Q: The target is a gamma-glutamylcyclotransferase AIG2-like domain-containing protein: MSKTIVAVYGTLLSGLHNHTLLEMHPDEVKFLGKGLADFYAIMYSAGGFPILSFVEPEYRPVVELYEVGEKTLKLLDQLEGYPGWYDRQERNFIGQTGEKIRAFIYFQNHAQDLDVVPLGDWRKYREGGNR

The starting minibinder is: MKFDPENLDEYIRKGVYPRVPGLSEHDREILERLVELYKENPEEGKNPYSLPKALYKLGLPQSKAEYFAYLILKAAGFTDKEIEKILDEAMQ

The two are predicted to dock like this:
Amino acid sequence: MSKTIVAVYGTLLSGLHNHTLLEMHPDEVKFLGKGLADFYAIMYSAGGFPILSFVEPEYRPVVELYEVGEKTLKLLDQLEGYPGWYDRQERNFIGQTGEKIRAFIYFQNHAQDLDVVPLGDWRKYREGGNR
Amino acid sequence: MKFDPENLDEYIRKGVYPRVPGLSEHDREILERLVELYKENPEEGKNPYSLPKALYKLGLPQSKAEYFAYLILKAAGFTDKEIEKILDEAMQ
């Protein structure tokens, strides 16, 4: 019985349009809280969703952390086109009480000519009126 | 109107091909079928909200369909804010 922790930062965030994938099998999903990457990356905007890249890192991404079972992980992989379109890596995150949490995060390094999401915070970027 | 389905070939050529490295034969086939679909259904093709769903239904993973839709709409002159609304509403 394996558990996987995933860090989400885009359309899978609570209240955004893909979050329902984290609700389809609720008996295997646990919200662990907000988190901050313990690493640097860059987040680009593609209008309705962000793209996280490790090329030319700048900010520490702001995330939500979820423990998920195998059914949910498969849905997330299907959404992201993993493998082949997005990749995922296990990285360190800092939780709400300062605890270190290892979690997978989806990314792709191919984005170019896109606007940078300041501070790696997609929710705050969407709430901003001047884009 | 910014989105003109008669120019879809141009939006794809200018928006997608330069920005998606390693575009597969499968991806190219999907894009060609999208052009054919909109030629066969011109009223549907005038609606930019149809674009991300059409790409998904033609076989792209959802995040890839959203990215291709974004690139096509940018080439057609949409702003990031306009595309955000389209993607939020189309991929329910």
């Amino acid at each position: 019985m394996s558990k996987t922790i995933v860090a989400v930062y885009g359309t899978l965030l609570s209240g955004l349009h893909n979050h329902t994938l984290l609700e389809m099998h609720p008996d295997e999903v646990k919200f662990l809280g907000k988190g901050l990457a313990d690493f640097y990356a860059i987040m680009y905007s593609a209008g309705g969703f962000p793209i996280l890249s490790f090329v030319e890192p700048e900010y520490r991404p702001v995330v939500e952390l979820y423990e998920v079972g195998e059914k949910t992980l498969k849905l997330l992989d299907q959404l992201e086109g993993y493998p082949g379109w997005y990749d995922r890596q296990e990285r360190n995150f800092i939780g709400q009480t300062g605890e270190k949490i290892r979690a997978f995060i989806y990314f792709q390094n191919h984005a170019q000519d896109l606007d940078v999401v300041p501070l790696g915070d997609w929710r705050k970027y969407r709430e901003g009126g001047n884009r | 109107m910014k989105f003109d389905p008669e120019n879809l070939d141009e939006y794809i050529r200018k928006g997608v091909y330069p920005r998606v490295p390693g575009l597969s034969e499968h991806d190219r086939e999907i894009l060609e079928r999208l052009v054919e679909l909109y030629k066969e259904n011109p009223e549907e093709g005038k609606n930019p909200y149809s674009l991300p769903k059409a790409l998904y239904k033609l076989g792209l993973p959802q995040s890839k369909a959203e990215y291709f839709a974004y690139l096509i709409l940018k080439a057609a002159g949409f702003t990031d804010k306009e595309i955000e609304k389209i993607l939020d509403e189309a991929m329910q």

How do they fit together?

A: Every structure and binding effect here is computed, not measured. Binder helix 5 sets S63 against the backbone of target L79 and E80, and Y67 against target A46, F49, I51 and W85. Helix 6 covers the target's G47–F49 loop, with binder E84 and D88 forming salt bridges to target R126. Each variant is built on and compared with the reference, the best design so far.

Q: What does Q62->K do?

A: It ranks about level, so the reference stays. Either side chain on helix 5 hydrogen-bonds to target N18 and rests against L79, suggesting that both long polar residues fit.

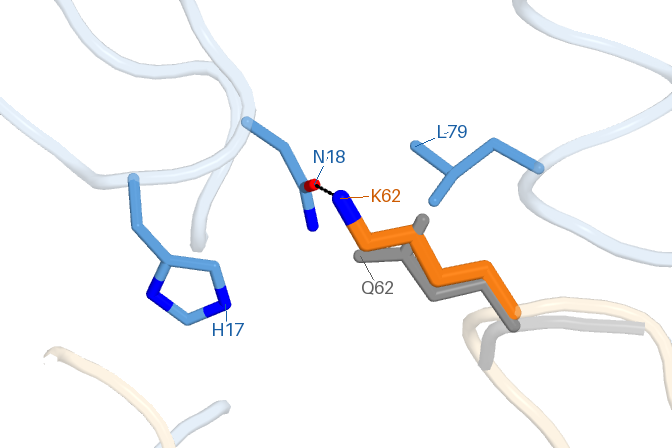
Q62->K near target H17, N18 and L79, with the old side chain gray, the new orange and target residues blue. The close-ups each come from a single predicted structure, whose polar contacts are dashed; some don't hold up in repeat predictions, and the text doesn't count them.

Q: And R19->E + E84->D + L87->R?

A: This variant is predicted to bind worse. Binder position 19, in helix 1, loses its salt bridge to target D113, and the shorter D84 reaches target R126 but no longer R131. Binder R87 still lies against target G48 and F49. No substitution can be blamed individually.

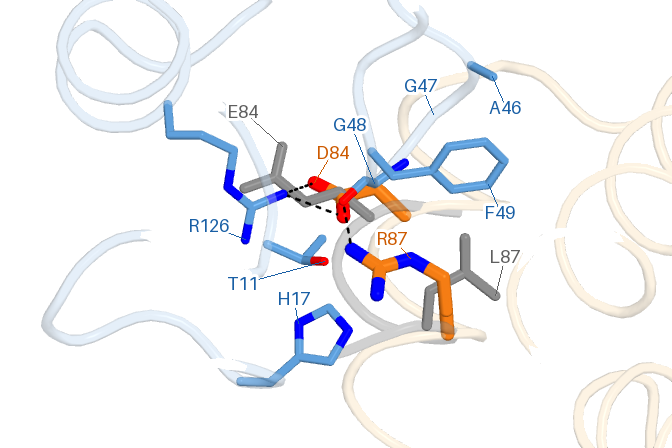
E84->D + L87->R near target H17, G48, F49 and R126.

Q: What about N41->Y + Q62->K + K64->Q?

A: It ranks far lower, with no reliable placement on the target. Binder K62 is tolerated alone, so suspicion falls on replacing K64, which lies against target W85, or N41, a loop residue outside the interface.

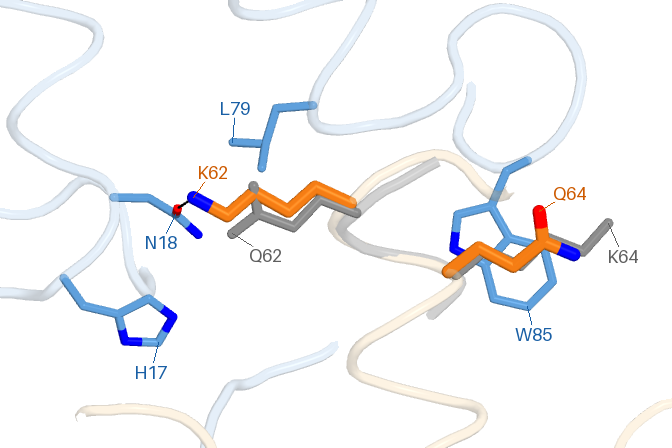
Q62->K + K64->Q near target H17, N18, L79 and W85.

Q: How does E66->Q fare?

A: It ranks lower. This helix 5 residue still touches target F49, but both it and binder D88 lose their hydrogen bonds to target H17. A carboxylate probably suits that histidine better than an amide.

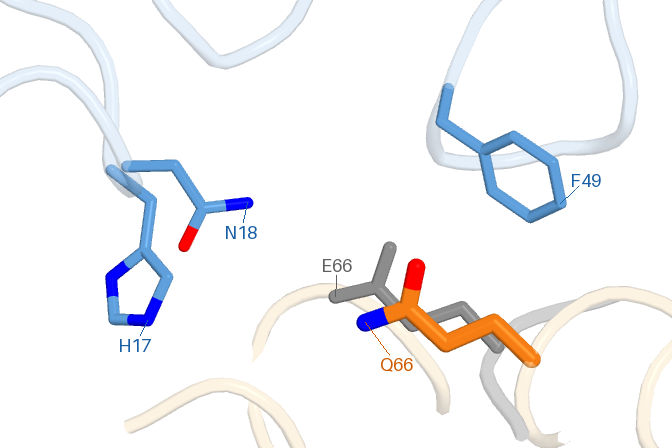
E66->Q near target H17, N18 and F49.

Q: And Y11->K + K39->R + K81->L?

A: It is predicted to bind better and becomes the reference. On helix 6, binder K81 sits near the similarly positive target R131, whereas leucine nestles against that arginine. Relieved repulsion is a plausible reason, although the other substitutions, which make no steady target contact, may contribute.

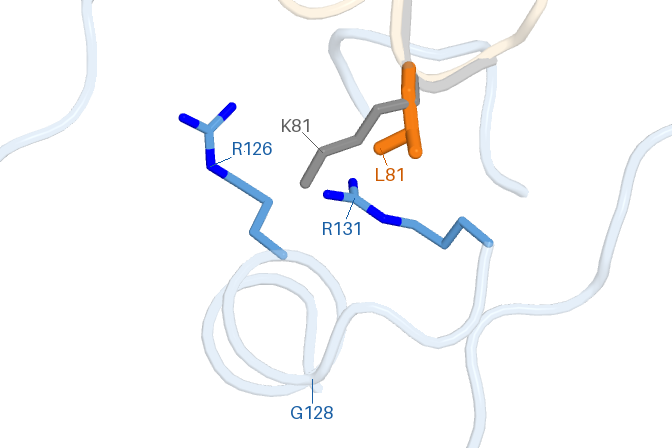
K81->L near target R126, G128 and R131.

Q: What comes of Q62->Y + L81->M + E84->K?

A: It ranks lower. Binder Y62 lacks the hydrogen bond to target N18, and M81 touches target N130 instead of R131. Binder K84 replaces salt bridges with a positive charge beside target R126. Any of these could matter.

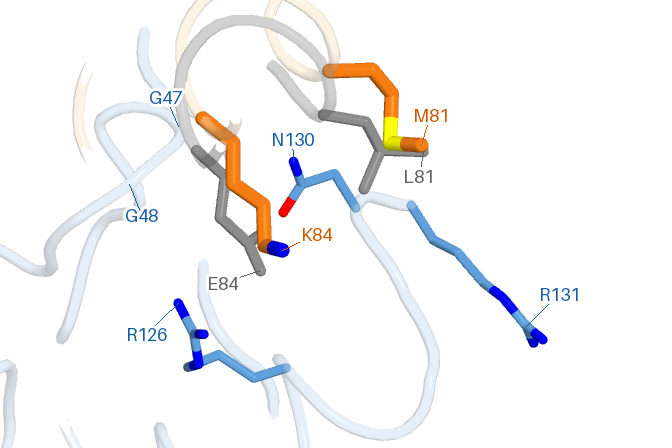
L81->M + E84->K near target R126, N130 and R131.

Q: And K64->E?

A: Predicted binding is far worse, and the binder's position becomes uncertain. Lysine's long chain and positive charge may suit the aromatic ring of target W85 in a way glutamate cannot.

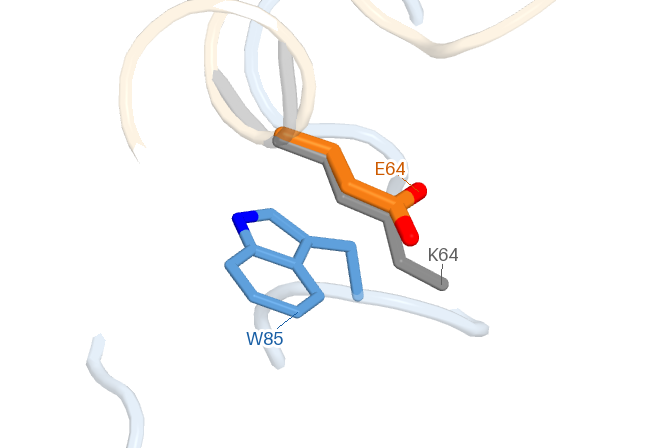
K64->E beside target W85.

Q: What about Y70->L + D80->F + Q92->F?

A: It ranks far lower. Binder L70 loses touch with target G47, F80 lies against target A46 and G47, and terminal F92 makes no steady contact. New contacts form elsewhere, but binder E66 and D88 lose their hydrogen bonds to target H17, and L81 leaves target R131, suggesting a shifted fit.

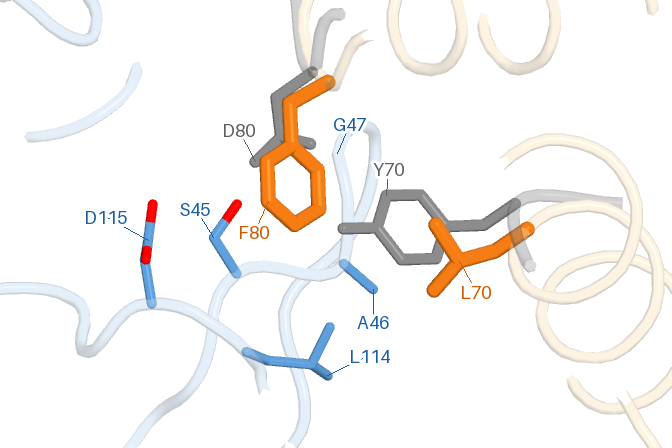
Y70->L + D80->F near target A46, G47, L114 and D115.

Q: How about E84->Q?

A: It ranks higher and is carried forward. Glutamine gives up the salt bridges to target R126 and R131, yet still lies along R126 and hydrogen-bonds to R131. A neutral amide apparently suits this spot, though the contacts do not show why it beats a charge pair.

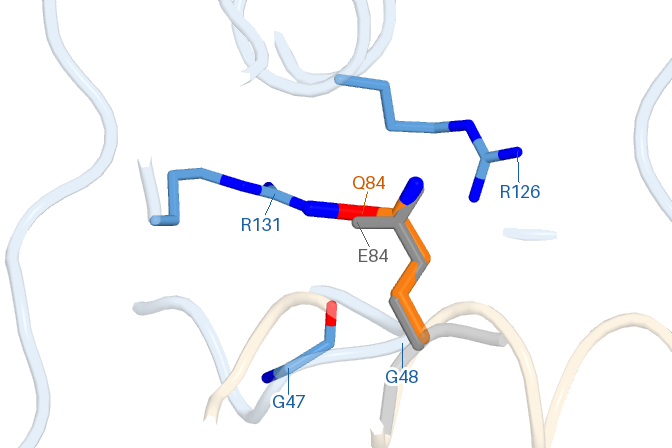
E84->Q near target G47, G48, R126 and R131.

Q: And Y67->V + L81->E + L87->I?

A: This is predicted to bind far worse, with no dependable docking. Valine probably cannot fill the space binder Y67 occupies against target F49, I51 and W85, but the accompanying substitutions prevent a firm attribution.

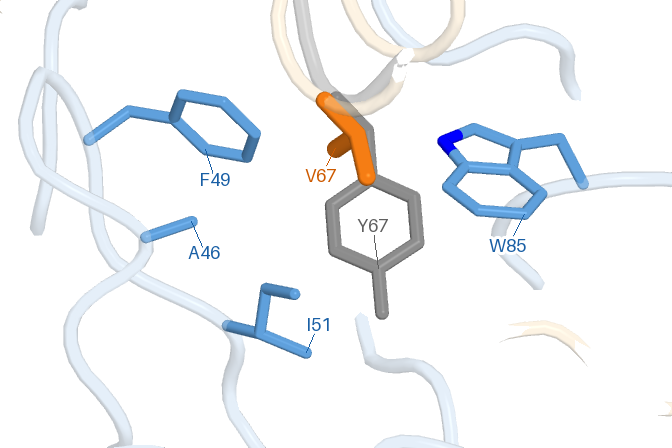
Y67->V near target A46, F49, I51 and W85.

Q: What does L87->H do?

A: It ranks lower. Binder H87 keeps contact with target G48 but loses F49, and E66 loses its hydrogen bond to target H17, while new contacts appear at target H110 and Q112. Nonpolar leucine seems the better partner for the phenyl ring.

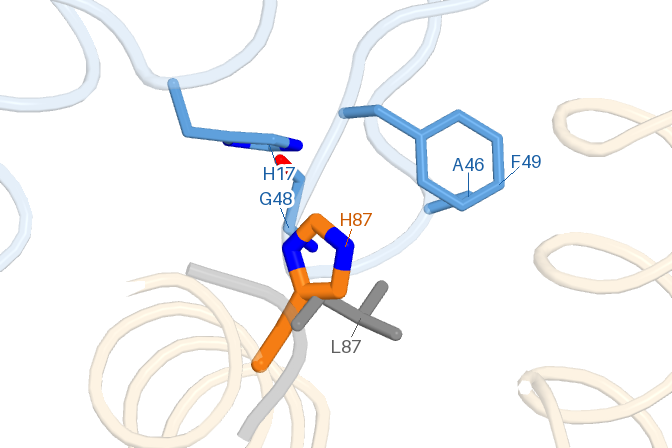
L87->H near target H17, A46, G48 and F49.

Q: And K64->I + Y70->F + L87->S?

A: It ranks far lower, and no trustworthy complex emerges. The binder gives up the lysine beside target W85, the hydroxyl of Y70 and the leucine against target F49. Their effects cannot be separated.

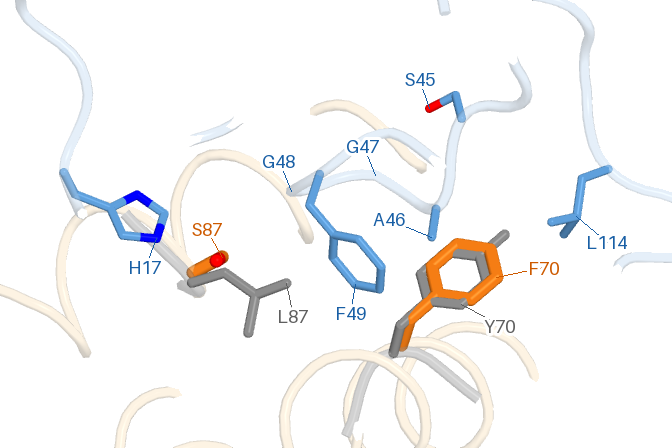
Y70->F + L87->S near target A46, G47, F49 and L114.

Q: What happens with Q84->N?

A: It is predicted to bind far worse. The shorter amide loses target R126 and hydrogen-bonds to N130 instead of R131, while binder E66 loses its bond to target H17. With the same functional group on both residues, reach is the likely difference.

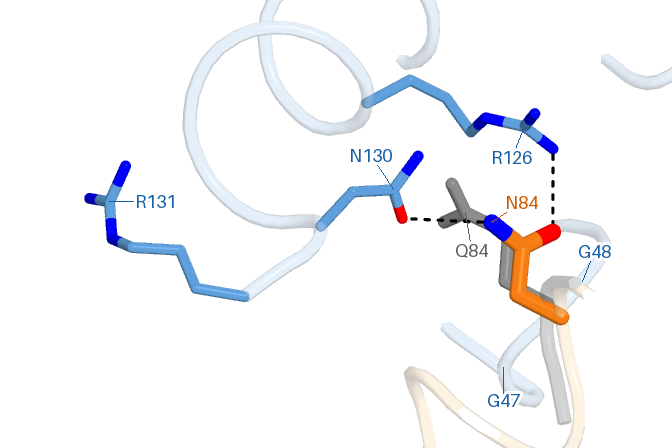
Q84->N near target G48, R126, N130 and R131.

Q: And V35->I?

A: The ranking is essentially unchanged, and the reference stays. This helix 2 position makes no steady target contact with either side chain.

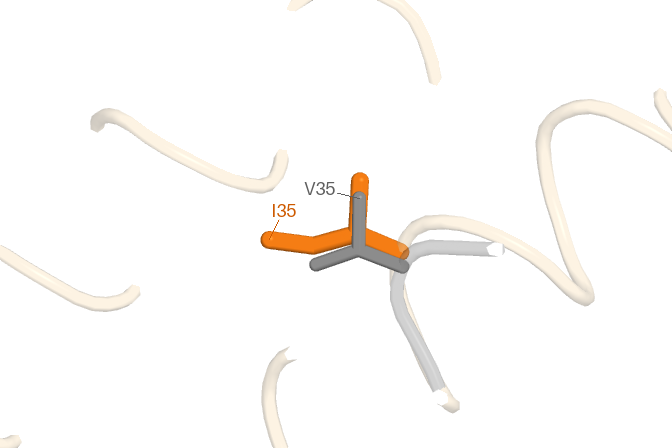
V35->I, with no target residue close enough to draw.

Q: What about R19->E + E66->R + D88->F?

A: It ranks far lower, and its placement is unresolved. In the reference, binder R19 pairs with target D113, E66 with target H17, and D88 with target H17 and R126. Reversing or removing these charges plausibly disrupts the pairings.

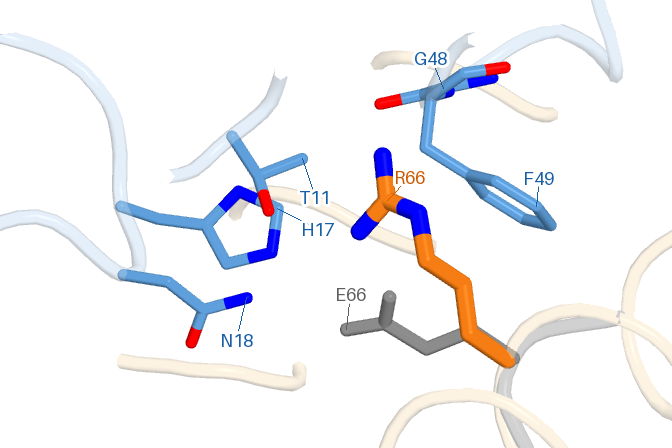
E66->R, with the variant laid onto the reference's pose, near target H17, N18 and F49.

Q: And R13->D + D80->E + L87->I?

A: Predicted binding is far worse. Binder D13 makes no steady contact, E80 hydrogen-bonds to the backbone of target G47 while remaining near negative D115, and I87 retains leucine's partners. Binder E66 and D88 lose their bonds to target H17, but the contacts hardly explain so large a drop.

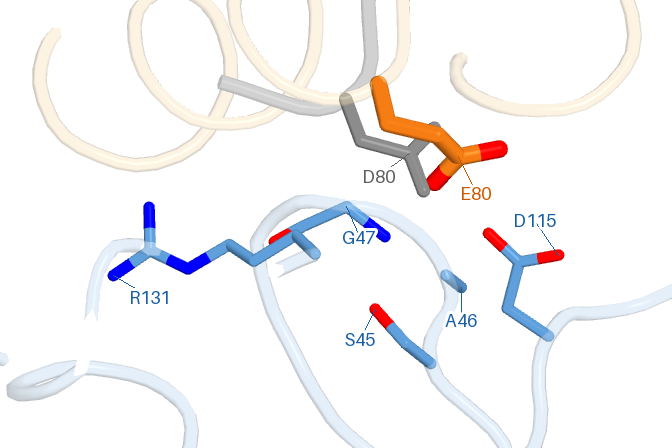
D80->E near target G47, D115 and R131.

Q: How does G15->T + I83->F fare?

A: It ranks higher and becomes the reference. On helix 6, binder I83 only grazes target A46, whereas F83 covers target G47, G48 and F49. Glycines leave backbone exposed for a flat ring, which may explain the gain, though binder T15, outside the interface, could contribute. Elsewhere, binder V20 and P21 gain contacts with target W85 and H110, while losses include the R19 salt bridge and the D88 bond to target H17.

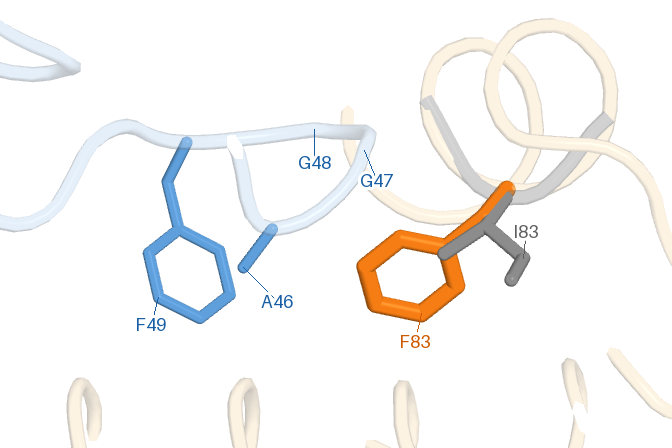
I83->F near target A46, G47, G48 and F49.

Q: And P5->V + D9->P + M91->F?

A: This variant is predicted to bind better and is kept. Binder positions 5 and 9, in helix 1, have no steady target contact, and loop residue 91 only brushes target H17 before and after. The contacts do not explain the gain.

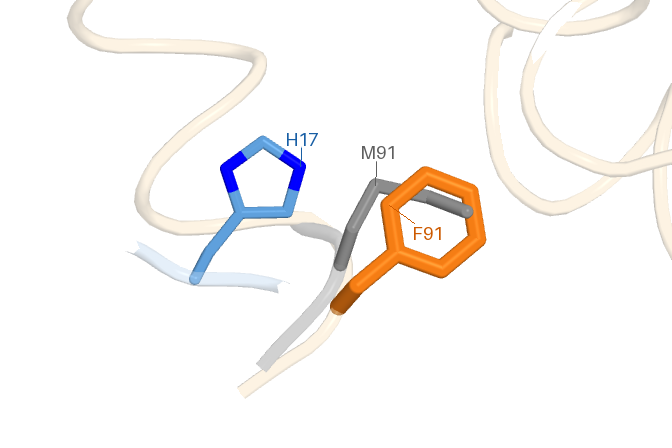
M91->F beside target H17.

Q: Which design ranks highest overall?

A: That latest reference: MKFDVENLPEKIRKTVYPRVPGLSEHDREILERLVELYRENPEEGKNPYSLPKALYKLGLPQSKAEYFAYLILKAAGFTDLEFQKILDEAFQ

It carries P5->V + D9->P + Y11->K + G15->T + K39->R + K81->L + I83->F + E84->Q + M91->F. It ranks far above the start, with a confidently predicted interface.

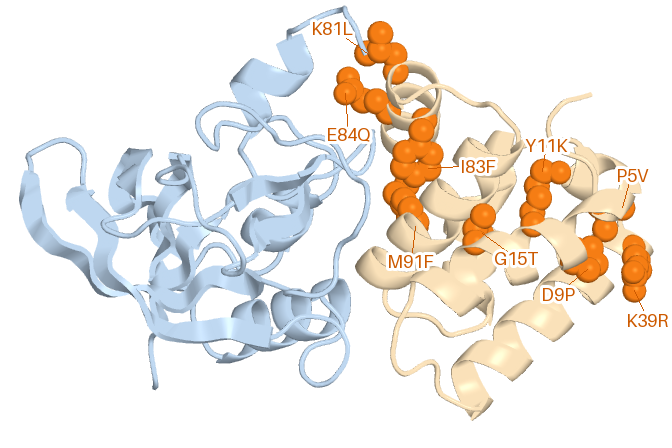
The final complex, with the target pale blue, the binder pale orange and side chains that differ from the start as orange spheres.

Q: What does this target want from a binder?

A: On helix 5, the predictions favor lysine at 64 against target W85 and glutamate at 66 beside target H17. The best design also keeps S63 bonded to the target backbone, Y67 against target F49, I51 and W85, and Y70 over target A46 and G47, though none is varied alone. Position 62 accepts glutamine or lysine.

On helix 6, they favor leucine at 87 against target F49 and glutamine at 84, long enough to reach target R126 and R131, with binder D88 still paired to R126. Evidence from combined substitutions also supports leucine at 81 beside target R131 and phenylalanine at 83 over the glycine loop.

They disfavor an acid at 64, losing the acid at 66, shortening 84 and polar residues at 87, and probably also shrinking Y67 or placing positive charge beside the target's arginines.